# Side-chain swaps in a minibinder against a Desulfosporosinus HPt domain-containing protein

The target is an HPt domain-containing protein from Desulfosporosinus.

Target sequence: MNFTCRYDLKGFSNELGLPLKDMADLFSELIKEIKGELLEARNVLETRNLESLKQINHNIKGISANYRILDLYEQSCQISNALKISCDNQTLQSLFDNLFLTFESAVQEIIAFFAHEGIDISQ

Starting binder, the first template: SKVESYERKMKIFFSEDILVDFVDLAKEYVEENGDKDVFLEKVYKLLESKGSKSKDRDALVVEKIVNN

The predicted pose of the binder on its target:
């Protein structure tokens, strides 16, 4: 049965010229960093600090683009647009909840990819 | 060249203002057959001075690029 991952991590590894074990270390740190940003977003949403939300989303958007986690990037773009038009807090909460769910799904895809390659990066 | 290889990989993760100074450090390291750890420390300080938002991730990226 052929393994599939919705992110082209092998192609990215080849482009960088980094072995998969080194790529695994980079993605482990990425996962830790985005998780921290998302947990901070939950706190910031409760206090309605829109400037902090903009910064948190900008960080997640940049990391997602650089590491080619495209579904997370696209949802971060949706949040950027919502922040520009001053949408209500209920909409922002829903968008960040979806971002968190997408992040958790992406983490499982990334863990599965590296496990298929014989590399354990489970948190 | 080794400097060009480093720069190409760094462009994926870092902005132009970091790259300009990084290339100067990389040229010094490569052309003078310098100490890798001294070079890495200089790059880490460069990243801090430019307001790096994730010291651990950025440092790891640099380490992996330079060591490969």
């Amino acid at each position: 049965m052929n393994f599939t991952c919705r992110y082209d991590l092998k192609g990215f590894s080849n482009e960088l010229g980094l072995p998969l074990k080194d790529m695994a270390d980079l993605f482990s740190e990425l996962i830790k960093e985005i998780k921290g940003e998302l947990l901070e977003a939950r706190n910031v949403l409760e206090t309605r600090n829109l400037e902090s939300l903009k910064q948190i989303n900008h960080n997640i958007k940049g990391i997602s683009a650089n590491y080619r986690i495209l579904d997370l990037y696209e949802q971060s773009c949706q949040i950027s647009n919502a922040l520009k038009i001053s949408c209500d807090n209920q909409t922002l909460q829903s968008l960040f909840d979806n971002l968190f769910l997408t992040f958790e799904s992406a983490v499982q895809e990334i863990i599965a990819f590296f496990a298929h390659e014989g590399i354990d990066i489970s948190q | 060249s080794k400097v060009e290889s480093y720069e190409r990989k760094m462009k994926i993760f870092f902005s132009e203002d970091i790259l300009v100074d990084f290339v100067d450090l990389a040229k010094e390291y490569v052309e003078e057959n310098g100490d890798k750890d001294v070079f890495l420390e200089k790059v880490y300080k460069l990243l801090e001075s430019k307001g790096s938002k994730s010291k651990d991730r950025d440092a790891l990226v640099v380490e992996k690029i330079v060591n490969n």

All structures and binding changes here are computed rather than measured, and reflect how a structure prediction model judges each mutant's interface.

## K55->S

Binder K55, in helix 4, has no steady contact with the target. The model finds the mutant about as likely to bind as the template. Serine makes no steady contact either, and K55 stays.

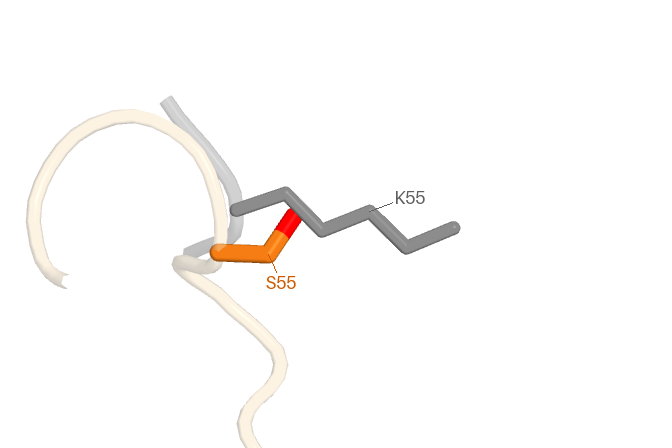
K55->S, with the old side chain gray and the new one orange; target residues, blue in close-ups, are too distant to appear. Here and below, any dashes link polar atoms that lie close in one sampled model; the description keeps to bonds found in a majority of the models.

## V61->T

Binder V61, also in helix 4, grazes target L26 and Y67. The swap is computed to be neutral and is not kept. Threonine, similar to valine in size and branching, makes the same marginal contacts.

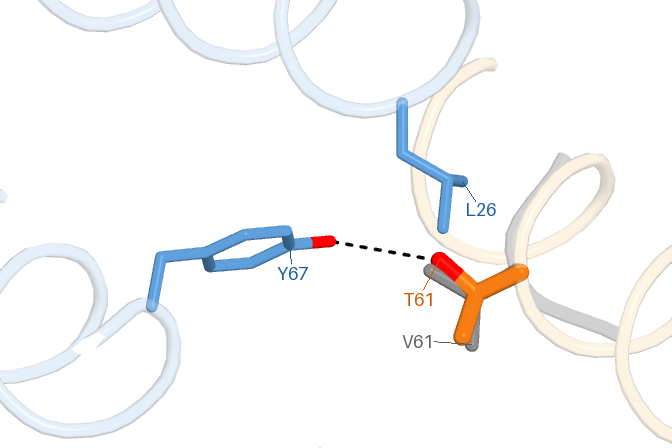
V61->T beside target L26 and Y67.

## K9->M/I12->S/F13->L/R57->K

In binder helix 1, K9, I12 and F13 all rest on target L16. Binder R57 forms a salt bridge with target E33 and lies against E29, I63 and Y67. This mutant is far less likely to bind, by the model. It cannot be placed with confidence, so contacts cannot tell us which swap is responsible.

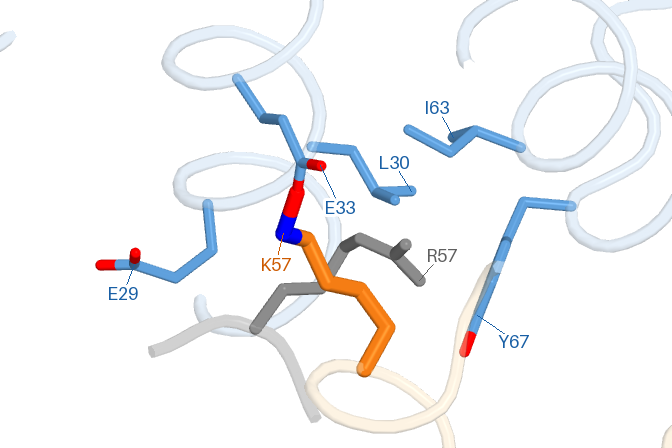
R57->K with target E29, E33, I63 and Y67.

## K53->F/D56->S/D58->L/V61->T

Binder K53, in a loop, skims target Q55 and N59, while binder D56 sits near the like charge of target E29. Binder D58 has no steady partner, and V61 grazes target L26 and Y67. The combination is computed to be strongly favorable and becomes the template.

F53 packs against target E37 and N59, while S56 and L58 make no steady contact. T61 now rests on target L26 and hydrogen-bonds to Y67. Removing two negative charges from a helix that faces an acidic surface plausibly helps, as may the loop packing. No single swap can be credited, and V61->T alone is neutral.

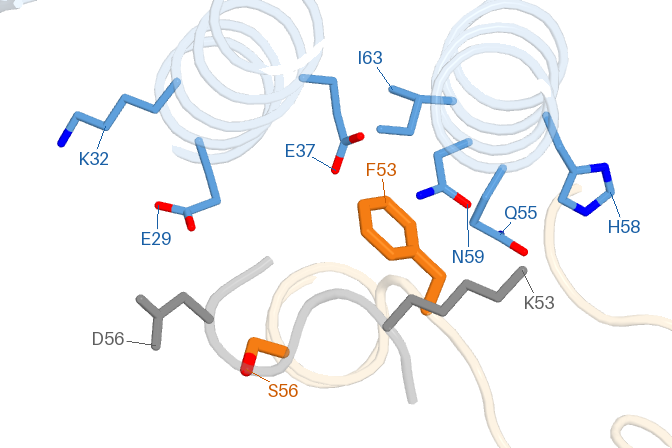
K53->F and D56->S with target E29, E37 and N59.

## S5->D/I12->R/F53->K/N68->Q

Binder S5 has no steady contact, I12 lightly brushes the target around F12 and R68, and F53 lies on target E37 and N59. Binder N68 meets target L18 and P19 and hydrogen-bonds to D22. By the model, the mutant is less likely to bind.

R12 gains a salt bridge to target E15 but approaches the positive R68. K53 loosens the loop packing, and Q68 loses the bond to target D22. Any of these could contribute.

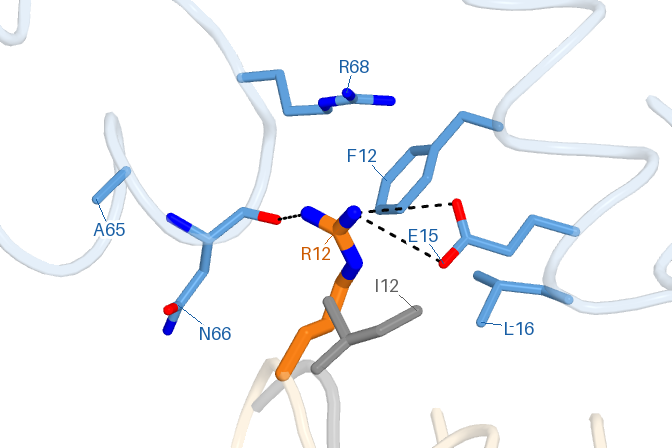
I12->R with target F12, E15, N66 and R68.

## I12->R

Binder I12, only loosely engaged, now changes alone. The swap is computed to be unfavorable. Arginine packs against target F12 and R68 and bonds to the backbone of N66, but repulsion from R68 probably outweighs these gains. Added contacts need not improve an interface.

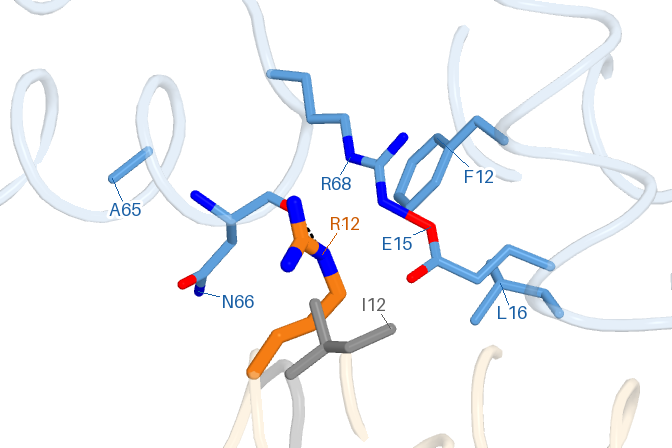
I12->R near target F12, N66 and R68.

## K9->T/S54->R/I65->M/N68->Q

Binder K9 hydrogen-bonds to the backbone of target L16, and S54 skims target E33 and I63. Binder I65 and N68 both rest on target L18, with N68 also bonding to D22. The model makes this mutant much less likely to bind.

T9 keeps the backbone bond, and R54 gains salt bridges to target E33 and E37. However, M65 hardly reaches target L18, and Q68 trades D22 for the backbone of G17. These losses may matter, but do not clearly explain so large a drop.

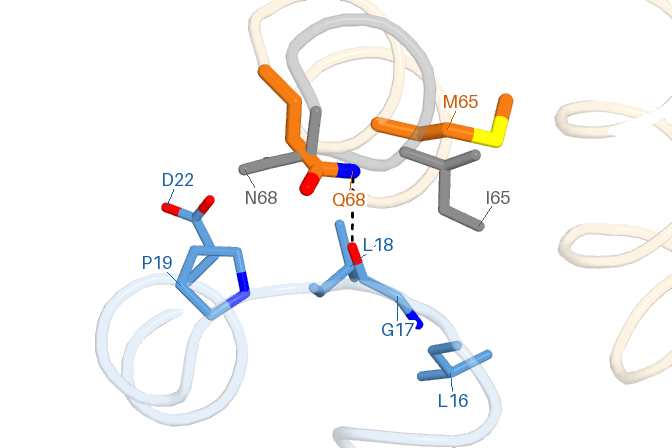
N68->Q and I65->M with target G17, L18, P19 and D22.

## T61->W

Binder T61 sits against target L26 and hydrogen-bonds to Y67. Tryptophan here is computed to be strongly unfavorable, and no reliable complex emerges. A site that accepts valine and threonine probably lacks room for the large indole ring.

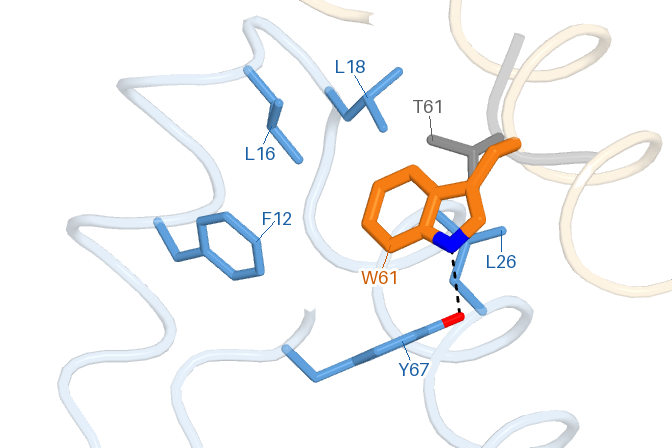
T61->W among target L16, L18, L26 and Y67.

## F53->L

Binder F53 lies on target E37 and N59. The predicted chance of binding hardly moves, and F53 stays. Leucine only brushes target E33, Q55 and N59, which suggests that the ring's packing is dispensable.

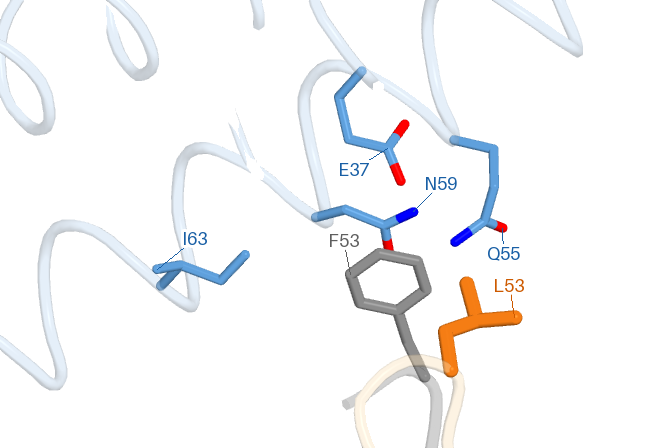
F53->L with target E37, Q55 and N59.

## R57->T

Binder R57, in helix 4, spans target E29, L30, E33 and Y67, with a salt bridge to E33 and a hydrogen bond to Y67. The mutant is more likely to bind, by the model, and becomes the template.

T57 still packs against target L30 and Y67, and hydrogen-bonds to E33 through both backbone and side chain. Binder F53 also gains contact with target G62 and N66. The shorter residue may let the helix start and its loop settle closer, repaying the lost salt bridge.

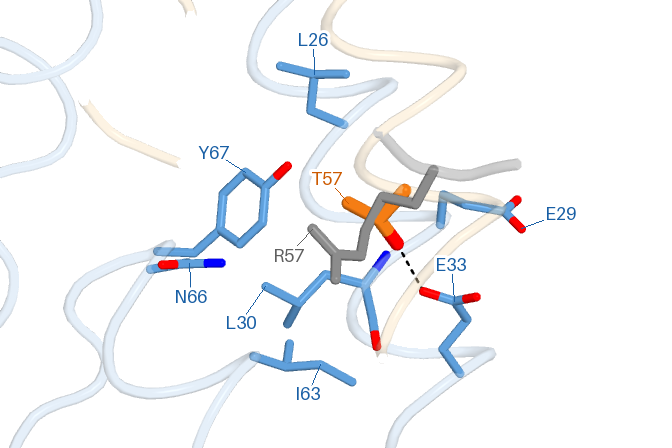
R57->T with target E29, L30, E33 and Y67.

## K64->G

Binder K64 lies along target L18 and L26 and forms salt bridges with D22 and D25. The swap is computed to be strongly unfavorable. Glycine retains only a faint contact with target L18, and binder S56 and T57 lose contacts too. Lost charge pairing and packing are likely causes, and glycine may also destabilize helix 4.

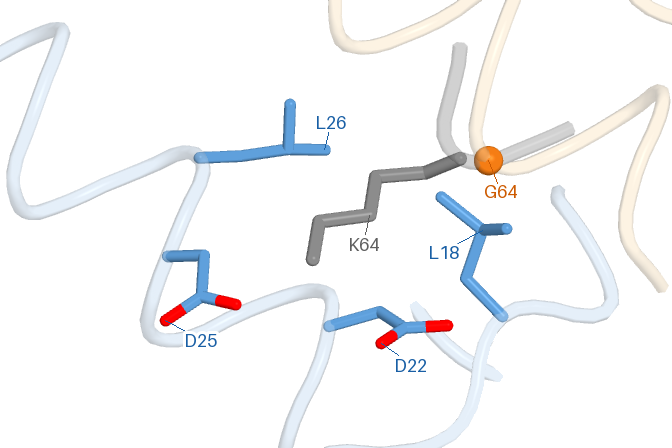
K64->G with target L18, D22, D25 and L26.

## F53->T

In this template, binder F53 covers target N59, G62, I63 and N66. The model sees little difference, so the template stands. T53 packs against target H58, N59 and G62, while binder S54 gains a hydrogen bond to target N66. The loop seems to adapt to quite different side chains.

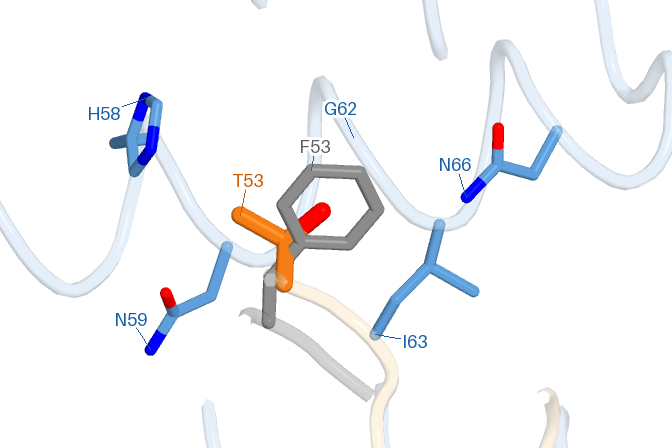
F53->T with target H58, N59, G62 and N66.

## K64->Y

Binder K64 pairs its charge with target D22 and D25. With tyrosine, the design is less likely to bind, by the model. Y64 keeps the same packing partners and hydrogen-bonds to target D25, but forms no salt bridges. Since the loss is milder than with glycine, packing and positive charge probably both count.

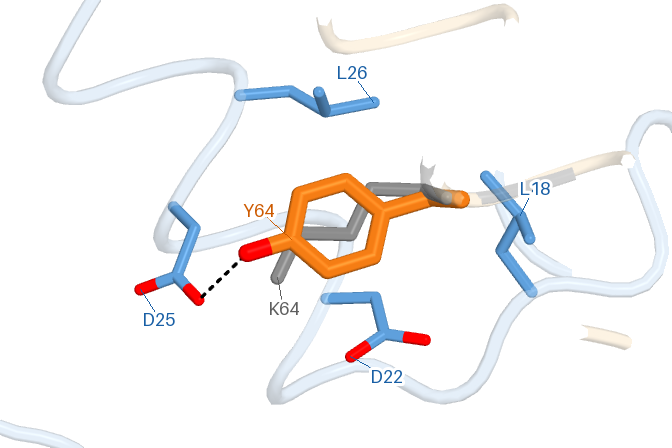
K64->Y with target L18, D22, D25 and L26.

## I65->V

Binder I65, late in helix 4, leans on target L18. The swap is computed to be neutral, and I65 is retained. The shorter valine scarcely reaches that leucine, so this contact appears to contribute little.

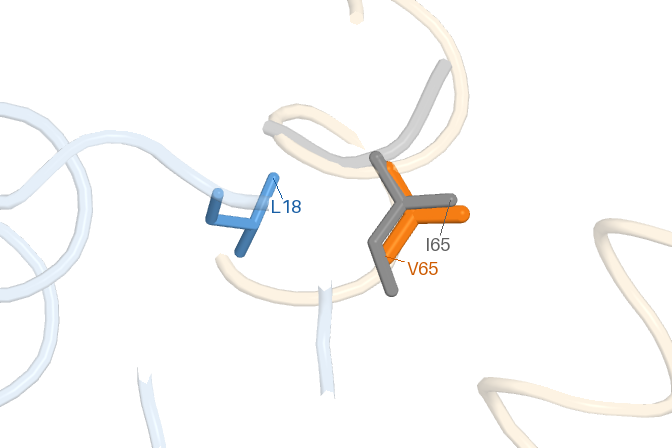
I65->V beside target L18.

## I12->Y/F13->L/K55->N/K64->R

Binder I12 touches target E15, and F13 nests among target F12, L16, N66 and Y67. Binder K55 grazes target E33, while K64 bridges target D22 and D25. Together the swaps are computed to be unfavorable.

R64 preserves the salt bridges but leaves target L26. L13 gains a backbone bond to target N66 but loses F12 and L16. Y12 only skims target N66, and the N55 backbone bonds to target E33. Reduced hydrophobic packing is a plausible cause, though the swaps cannot be separated.

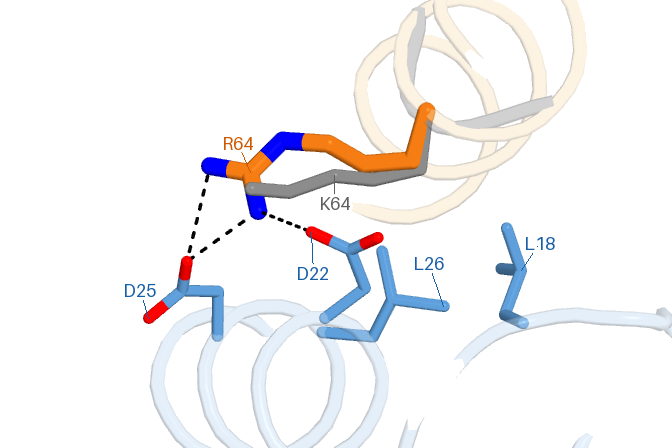
K64->R with target L18, D22, D25 and L26.

## S56->Y

Binder S56 now rests on target E29 and E33, bonding to E33 through its backbone. By the model, this mutant is about as likely to bind, and S56 stays. Tyrosine makes the same contacts, as fits a position whose hydrogen bond comes from the main chain.

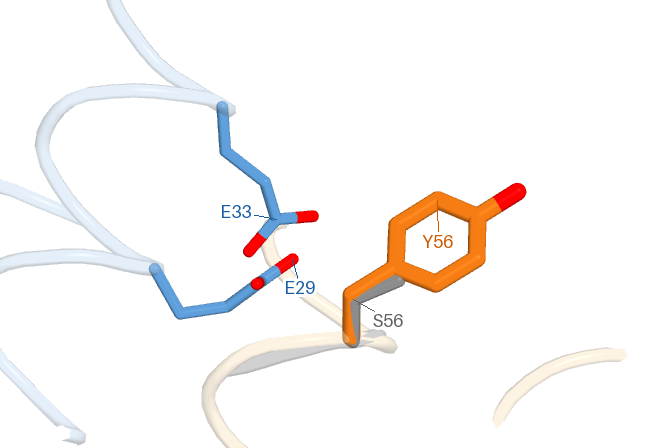
S56->Y beside target E29 and E33.

## F13->R

Binder F13 fills the largely nonpolar patch formed by target F12, L16, N66 and Y67. Arginine leaves the design far less likely to bind, by the model, with no dependable placement. Burying a charge where an aromatic ring fits is probably costly.

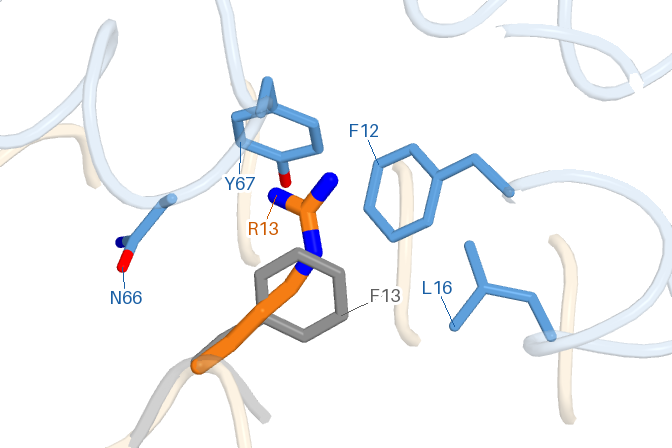
F13->R laid onto the template's pose, with target F12, L16, N66 and Y67.

## I12->R/F13->L/K64->L/I65->V

Binder I12 touches target E15, and F13 occupies the nonpolar patch. Binder K64 pairs with target D22 and D25, and I65 meets target L18. The set is computed to be strongly unfavorable, and its position on the target is uncertain. Earlier single swaps cast suspicion on R12 and the lost charge at 64, and L13 may add to the cost.

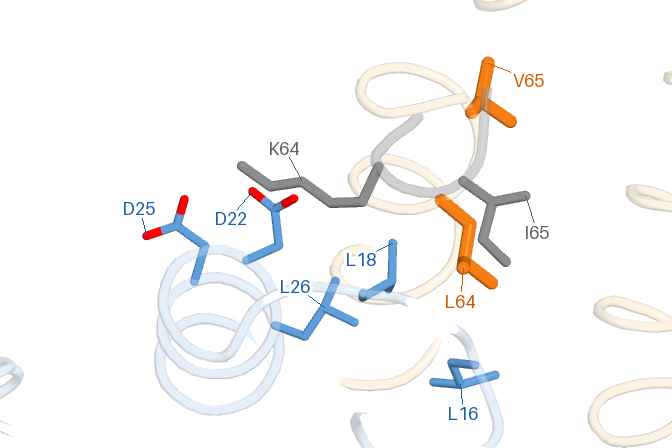
K64->L and I65->V laid onto the template's pose, with target L18, D22, D25 and L26.

## K9->M/F53->S/S54->Y/K64->N

Binder K9 bonds to the backbone of target L16, F53 and S54 lie around target I63, and K64 holds its salt bridges. Binding becomes much less likely, by the model, which finds no convincing arrangement. Losing K64 is a reasonable suspect, but the other swaps cannot be excluded.

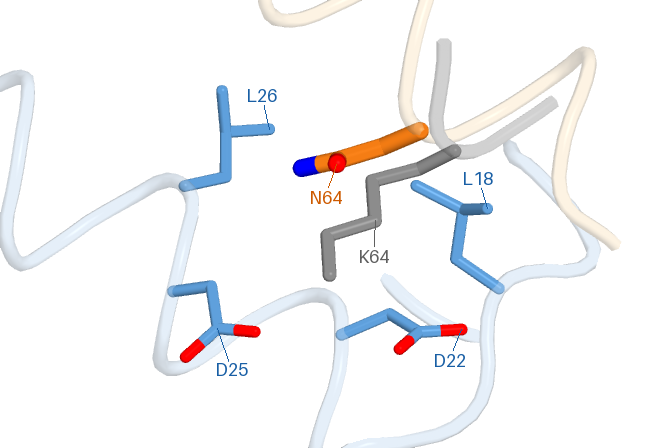
K64->N with target L18, D22, D25 and L26.

## The final design and what the target wants

The best design carries K53->F/D56->S/R57->T/D58->L/V61->T. By the model, it is far more likely to bind than the starting binder, and its interface is confidently predicted.

Final sequence: SKVESYERKMKIFFSEDILVDFVDLAKEYVEENGDKDVFLEKVYKLLESKGSFSKSTLALTVEKIVNN

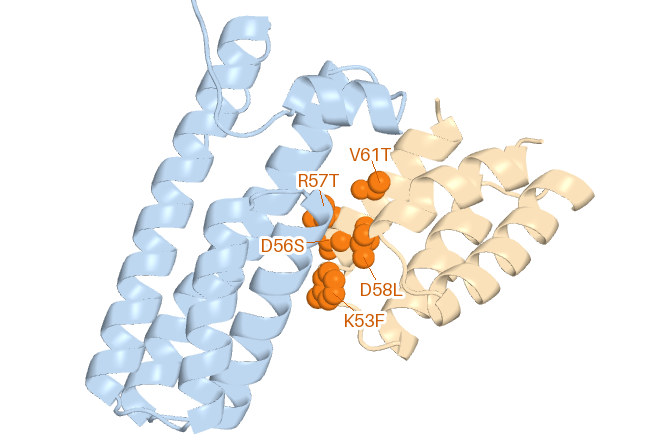
The final complex, with the target pale blue, the binder pale orange and the side chains that differ from the start as orange spheres.

The predictions favor two anchors on the binder. One is phenylalanine at 13, against target F12, L16 and Y67. The other is lysine at 64, which lies along target L18 and L26 and pairs with D22 and D25. Along helix 4, they favor compact threonines at 57 and 61, hydrogen-bonded to target E33 and Y67 respectively. Uncharged residues at 56 and 58 also appear suitable, although they arrive as part of a group.

Binder positions 53, 55, 56 and 65 tolerate the single swaps tried. The predictions argue against arginine at 12 or 13, a bulky ring at 61, and removing the positive charge at 64.